# Substitutions in a minibinder against thymidylate kinase

The target is a Basidiomycota thymidylate kinase, the enzyme that phosphorylates dTMP to dTDP. The site combines nonpolar side chains with charged ones, mostly on helices and loops.

Target sequence: MANTTQRGSFIVFEGLDRSGKSTQCRRLEEKLKQAGRTVESIRFPGQLNLQSTYQDRTTAIGQMINSYLCQTSELDDHAIHLLFAANRWEKSADIHTTLRSGTTIICDRYAFSGTAFTAAKFSIRTPPEPEPIATLACADRGLPLPDLVIFLTLGDQSLDNREGFGRERYENTELQDEVKRQFTQVVRPYFEEIHGRDRWVNVDATGTIEEVEQRIWHVVDNHLQNFVPQSTGKLWVA

Starting 81-residue binder: GLIAQEVATARKLKRAIRADSAELRRLERERAKYAGDPGSPEALSLDAQLTTVKNRRLDSQMHLFVIGPVYEMDPEVWRAV

A model of the two together, with the target as the first chain:
Amino acid sequence: MANTTQRGSFIVFEGLDRSGKSTQCRRLEEKLKQAGRTVESIRFPGQLNLQSTYQDRTTAIGQMINSYLCQTSELDDHAIHLLFAANRWEKSADIHTTLRSGTTIICDRYAFSGTAFTAAKFSIRTPPEPEPIATLACADRGLPLPDLVIFLTLGDQSLDNREGFGRERYENTELQDEVKRQFTQVVRPYFEEIHGRDRWVNVDATGTIEEVEQRIWHVVDNHLQNFVPQSTGKLWVA
Amino acid sequence: GLIAQEVATARKLKRAIRADSAELRRLERERAKYAGDPGSPEALSLDAQLTTVKNRRLDSQMHLFVIGPVYEMDPEVWRAV
Repeated sequence: MANTTQRGSFIVFEGLDRSGKSTQCRRLEEKLKQAGRTVESIRFPGQLNLQSTYQDRTTAIGQMINSYLCQTSELDDHAIHLLFAANRWEKSADIHTTLRSGTTIICDRYAFSGTAFTAAKFSIRTPPEPEPIATLACADRGLPLPDLVIFLTLGDQSLDNREGFGRERYENTELQDEVKRQFTQVVRPYFEEIHGRDRWVNVDATGTIEEVEQRIWHVVDNHLQNFVPQSTGKLWVA
Repeated sequence: GLIAQEVATARKLKRAIRADSAELRRLERERAKYAGDPGSPEALSLDAQLTTVKNRRLDSQMHLFVIGPVYEMDPEVWRAV
């Protein structure tokens, strides 16, 4: 067992609702631990527990976000966008410290969701109030740069027959389509323009849980085998 | 536990979305009565109400979308595949 000071990798999962993202994050963490790696999972918005007694470690910003999600329409859309970004900044030092210890981080949602969700809402609202990507991304500028972004992709039919959630087709189609458009046509191209093409990988999330897990494992295992850590980059900074 | 609380919030949001969808259909029927007089006080009032309800529904849809990862943590969904 080598005693190494090399930093861990910062791996971010993104994807549309019902893409299986959280399930795959959990399975990846388990598989990496079984392979002998030190791994920690985080999610954003962080420490969001709508009714939990575990809120003892919830920050003031996390509590404001939680109140917003439970009370609908209580906060200006620009204000909540900034609170989501502030919530990520609260974890920035911990992310750096964890990575420096050699621990790999699996992160379920990050700045890309925050940007894509707000952009989609502004494009759909009445009247539409679209904003440039650079404006929406600005508050996240300087956060730890992910070493790998895994974006889970779906076909429309892969969710229609899944049990448990029963979402209405018309309720999700416009919002999901616009979020997908924001990720694929705005956020990813902006990320690749600044940070290059090698960090963002689309993974097909159709098929069984095990099939998707294997596609993710192929990408992650290859990434970690070839990972030559440099200092952590800064998100949205060339 | 924690999943149950988040599911309860998601259910409340789904009910709100359905209620707002029904209200939008009602308001659209009423607004149609004034198609020939879009500047009337009645048409303007209905347009404001439509805007309010549309944006409220979108807000609920977005909240549900943010909470949505809770559903994905339920292993029964994935075992059914």

Initially, the binder's second helix supplies most contacts, reaching target residues that include L69, R109, F117, K121 and T126. The loop after it lies near target K21 and S22.

Every structure, gain, loss and neutral effect here is computed rather than measured. Each round modifies the best design so far, called the reference, and is compared with it.

## Round 1: I17K and Y71R

What follows from placing positive charges in the binder's first helix and in the loop after its second?

Prediction: The pair is neutral, and neither substitution is kept. Binder I17 only grazes target E171, and K17 likewise grazes target E163 and N172. Neither side chain at binder position 71 has a steady partner. The pose shifts and hydrogen bonds form to target C70 and Q71, without net benefit.

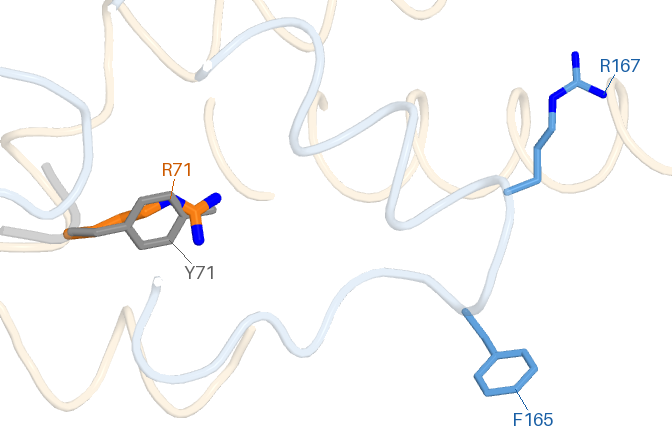
Y71R near target F165 and R167, with the old side chain gray, the new one orange and target residues blue. Dashes in these pictures mark polar contacts in a single prediction; the text goes by what most predictions agree on, which may be fewer bonds.

## Round 2: W78Q

Does it matter if tryptophan in the binder's third helix becomes the smaller, polar glutamine?

Prediction: Computed affinity is about the same, so the reference stands. Binder W78 has no stable contact, and although Q78 rests against target F165, this brings no evident advantage.

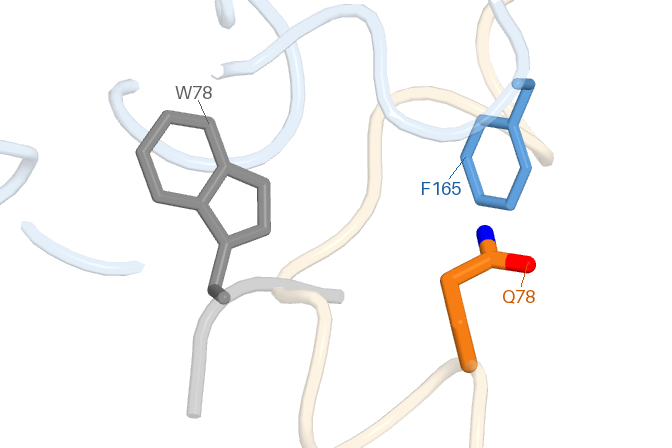
W78Q beside target F165, with the old binder superimposed on the new pose.

## Round 3: P69T

How does threonine compare with proline late in the binder's second helix?

Prediction: The calculation favors P69T, which enters the reference. Threonine retains proline's contact with target R109 and adds target F117. As the pose shifts, binder Q5 and E6 meet target C70, while binder F65 and V66 give up some contacts. Removing proline's backbone constraint may let the helix settle better.

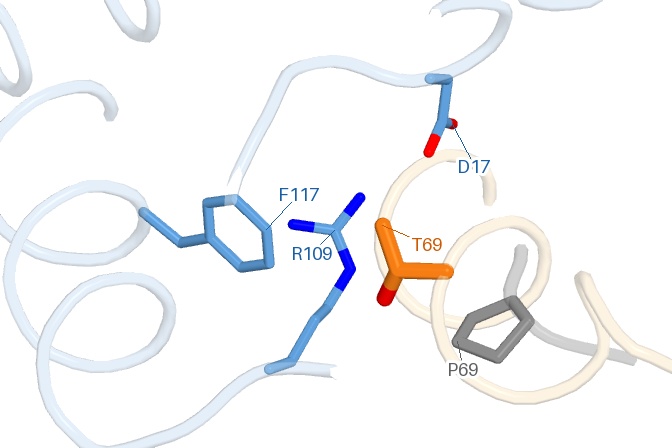
P69T with target D17, R109 and F117, the old binder overlaid on the new pose.

## Round 4: T51A

What is the effect of trimming this second-helix threonine to alanine?

Prediction: T51A is predicted to be neutral and is not kept. Both side chains touch target T126, suggesting that the binder's hydroxyl adds little here.

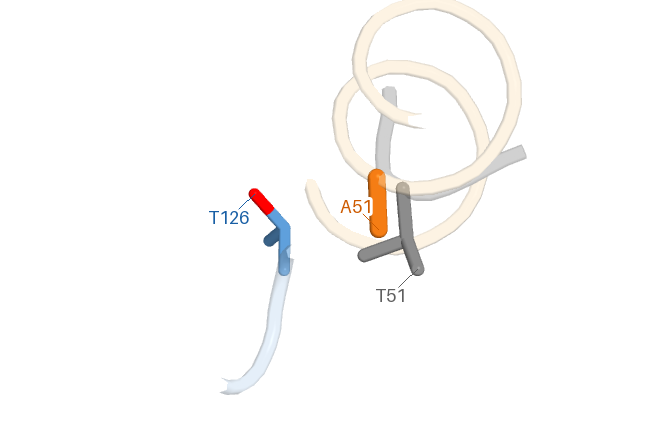
T51A next to target T126.

## Round 5: W78Q

With P69T in place, how does glutamine fare at binder position 78?

Prediction: This time there is a predicted gain, and W78Q is carried forward. Binder W78 lies against target R169 in this background, whereas Q78 only brushes target R18. Binder E72 also comes near the like-charged target D108. These contacts do not explain the gain, but the contrast with round 2 shows that a substitution's effect can depend on its background.

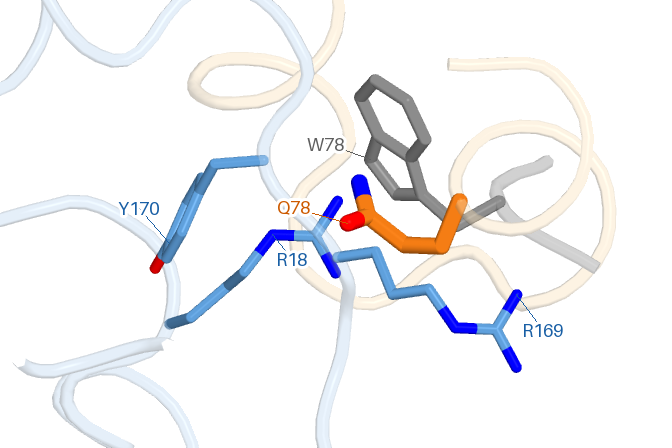
W78Q among target R18, R169 and Y170.

## Round 6: I67Y and V70I

What happens when two side chains near the end of the second helix grow?

Prediction: Computed affinity falls, and the pair is dropped. Both positions keep their partners, while binder Y67 adds target C70 and binder I70 adds target L48. However, binder E6 and T9 lose their contacts with target C70, and binder T69 leaves target F117. The extra bulk may displace neighboring contacts, though neither substitution can be blamed alone.

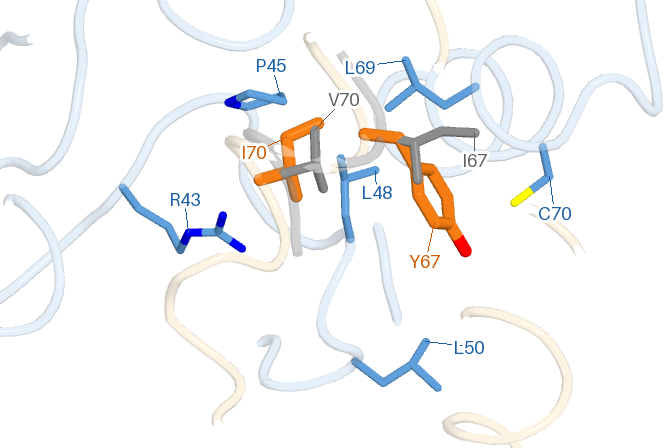
I67Y and V70I with target R43, P45, L48, L50, L69 and C70.

## Round 7: T51A

Does alanine at binder position 51 behave differently once W78Q is present?

Prediction: The calculation is again indifferent, and threonine stays. Contact with target T126 survives the trimming, as before.

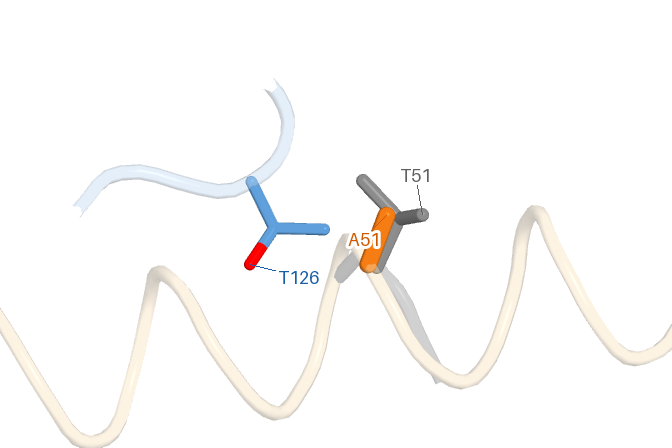
T51A and target T126.

## Round 8: E72H

How does the design respond when histidine replaces glutamate in the loop after the second helix?

Prediction: E72H is expected to hurt and is set aside. Binder E72 sits near the acidic target D17 and D108, but forms a salt bridge with target K21. Histidine preserves the hydrogen bond and packing with target S22 but lacks that bridge. The attraction apparently outweighs the nearby repulsion.

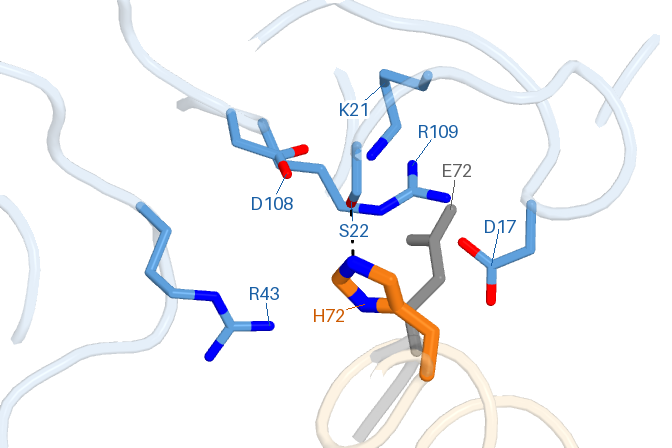
E72H amid target D17, K21, S22, R43, D108 and R109.

## Round 9: T51Q

What does a longer polar side chain do at binder position 51?

Prediction: Modelled affinity holds roughly level, leaving the reference unchanged. Glutamine meets target T126 just as threonine and alanine do, so this contact seems undemanding.

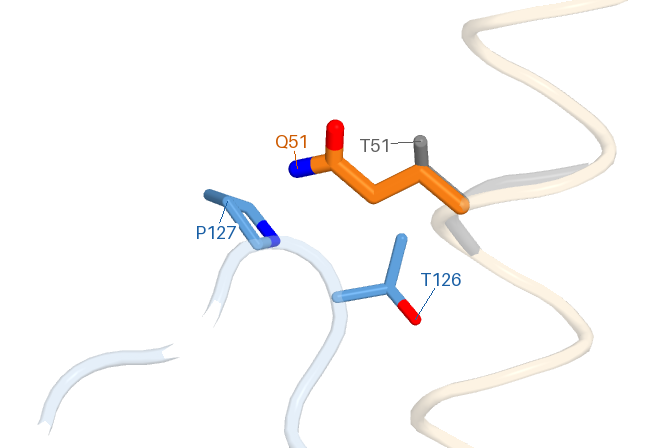
T51Q beside target T126 and P127.

## Round 10: L58D

What comes of exchanging this second-helix leucine for a short acidic residue?

Prediction: The result is a predicted loss, so leucine remains. Binder L58 nestles against target K121, I124 and R125, while aspartate holds only I124. Lysine and arginine have long hydrocarbon stems, which probably suit a nonpolar partner here despite their charged tips. New hydrogen bonds from binder K54 to target I124 and T126 do not compensate.

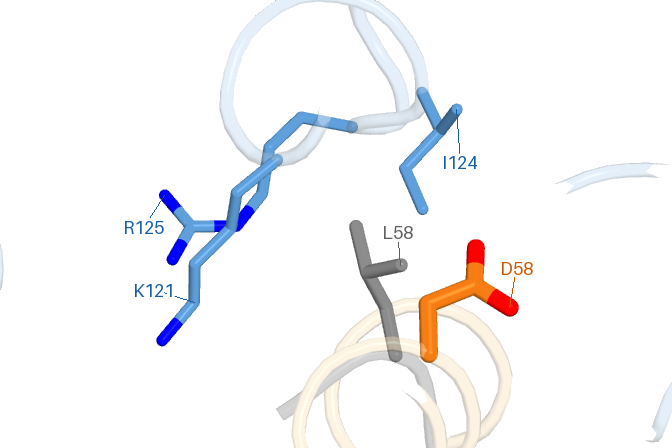
L58D with target K121, I124 and R125.

## Round 11: D59Y

What if the neighboring binder aspartate becomes tyrosine?

Prediction: D59Y is strongly disfavored by the calculation and is discarded. Binder D59 forms a salt bridge with target K121, despite lying near the acidic target D77. With tyrosine, the binder cannot be placed reliably, so its new contacts are unknown. Lost charge and added bulk are both plausible causes.

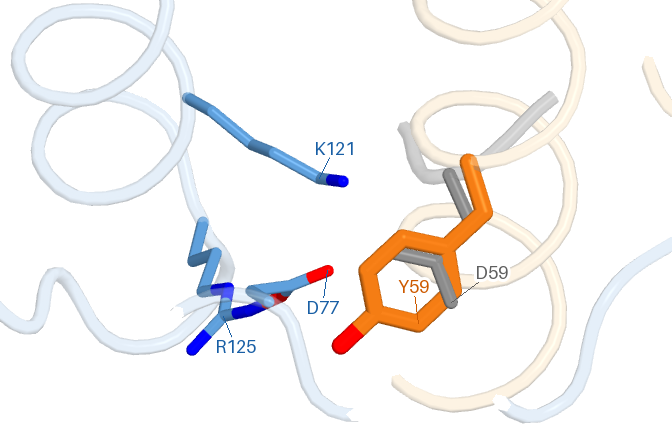
D59Y near target D77, K121 and R125.

## Round 12: L58Y

How does an aromatic ring fare at binder position 58?

Prediction: Computed affinity falls sharply, and the reference stands. Tyrosine keeps contact with target I124 and hydrogen-bonds to target E174, but loses leucine's packing against target K121 and R125. The bridge from binder D59 to target K121 also disappears, as do contacts made by binder K54 and F65. The ring may be too large to fit without disturbing them.

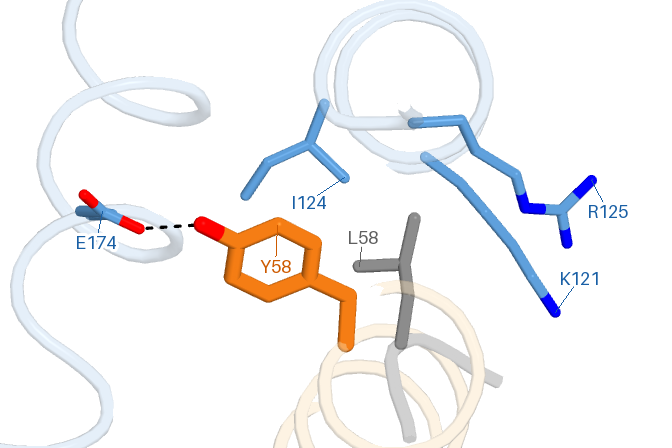
L58Y with target K121, I124, R125 and E174.

## Round 13: L58R

And what of a flexible, positively charged arginine at the same position?

Prediction: L58R is predicted to be deleterious and is not kept. Arginine gains a salt bridge to target E174 but forfeits the same contacts as tyrosine. All three replacements lose packing against target K121 and R125, suggesting that leucine's fit matters more than a new polar bond.

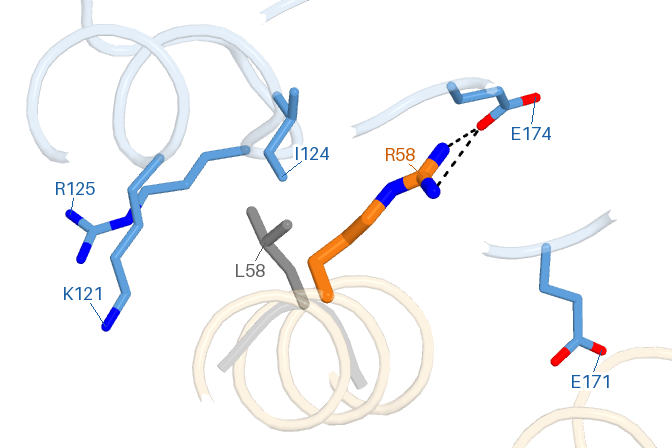
L58R among target K121, I124, R125, E171 and E174.

## Round 14: Y71V

What happens when the binder's loop tyrosine shrinks to valine?

Prediction: The calculation disfavors Y71V, so tyrosine stays. Although it had no steady partner at the start, binder Y71 now hydrogen-bonds to target N66. Valine lacks both the reach and the hydroxyl and makes no lasting contact, which likely explains the loss.

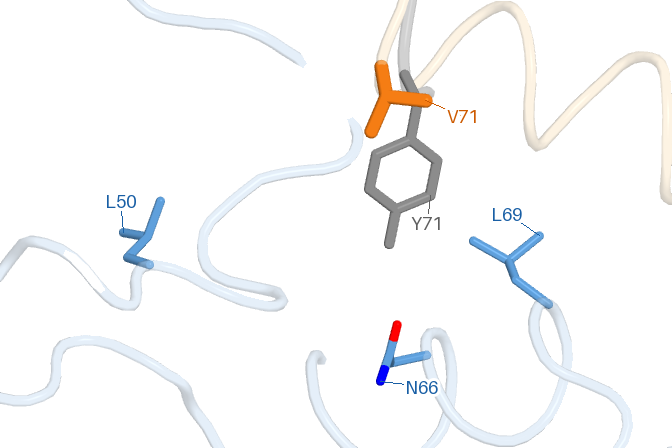
Y71V near target L50, N66 and L69.

## Round 15: E6L and V66L

What is the effect of introducing leucine into both the first and second helices?

Prediction: Modelled affinity rises, and both substitutions join the reference. Binder L6 keeps glutamate's contact with target C70 and adds target L69. At binder position 66, the partner changes from target L69 to F84. Binder L2, V70 and Y71 also gain contacts. Fuller nonpolar packing is a reasonable explanation, but the credit belongs to the pair.

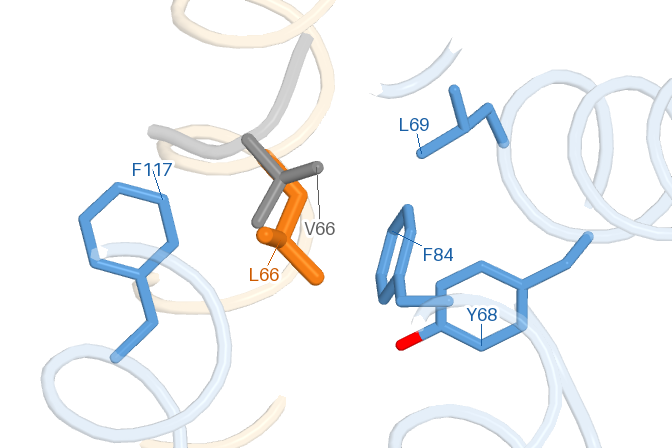
V66L with target Y68, L69, F84 and F117.

## Round 16: F65L

How does leucine compare with phenylalanine at this second-helix position?

Prediction: F65L is expected neither to help nor to hurt, and is not adopted. Binder F65 touches target F117, L175 and Q176, while leucine retains only L175. Binder L66 picks up target F117, perhaps making up the difference.

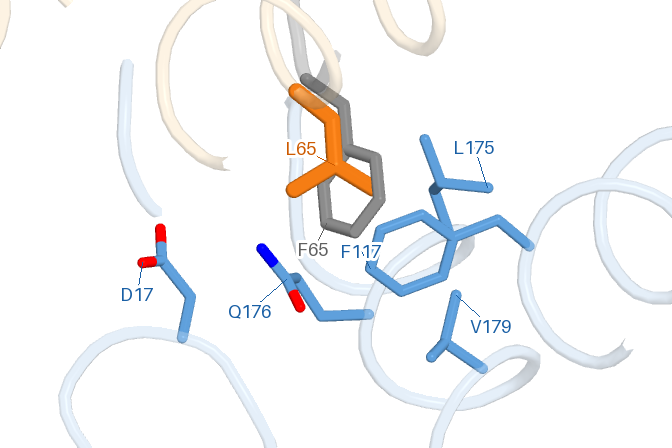
F65L among target D17, F117, L175, Q176 and V179.

## Round 17: Q61E

Does it matter if this second-helix glutamine becomes its acidic counterpart?

Prediction: No appreciable change is computed, and glutamine stays. Binder Q61 only skims target E171, N172 and L175, and glutamate skims L175 alone. The position is probably too loosely engaged for its charge to matter.

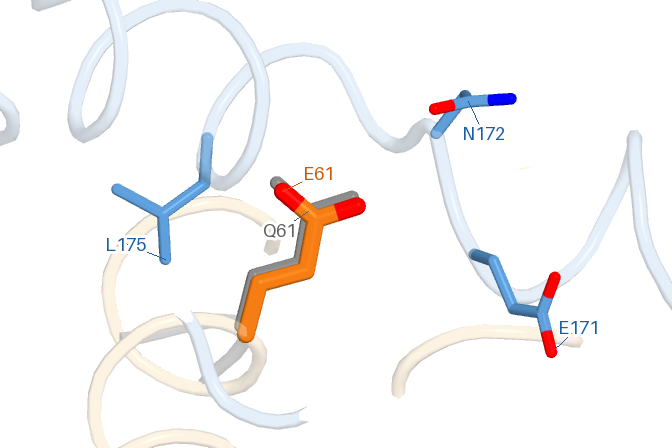
Q61E near target E171, N172 and L175.

## The resulting design

The best design carries E6L, V66L, P69T and W78Q. The calculation strongly favors it over the start, and its interface is modelled with confidence.

Final sequence: GLIAQLVATARKLKRAIRADSAELRRLERERAKYAGDPGSPEALSLDAQLTTVKNRRLDSQMHLFLIGTVYEMDPEVQRAV

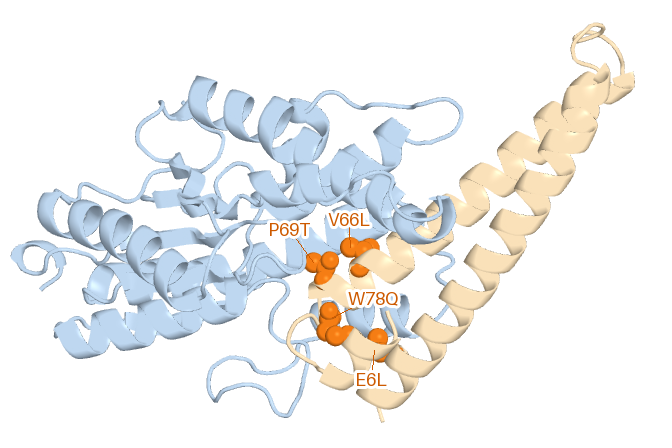
The whole final complex, with the target pale blue, the binder pale orange and side chains that differ from the start as orange spheres.

## What does this target want from a binder?

The predictions favor a nonpolar face on the second helix. Binder L58 fits against target K121, I124 and R125, while binder M62 and F65 cover target F117 and L175, with leucine tolerated at position 65. Leucines at binder positions 6 and 66 are favored together, reaching target L69, C70 and F84. Threonine is preferred to proline at binder position 69 and, with it present, glutamine to tryptophan at 78.

Around this face, the predictions favor acidic residues at binder positions 59 and 72, paired with target K121 and K21 respectively. In the final model, E72 also bridges to target R43 and R109. Binder Y71 supplies a hydrogen bond to target N66, while binder positions 51 and 61 tolerate the substitutions tried.

The calculations argue against charged or aromatic residues at binder position 58, tyrosine at 59, histidine at 72, valine at 71, and enlarging 67 and 70 together. A new contact can still come with a predicted loss when it costs existing packing or a salt bridge.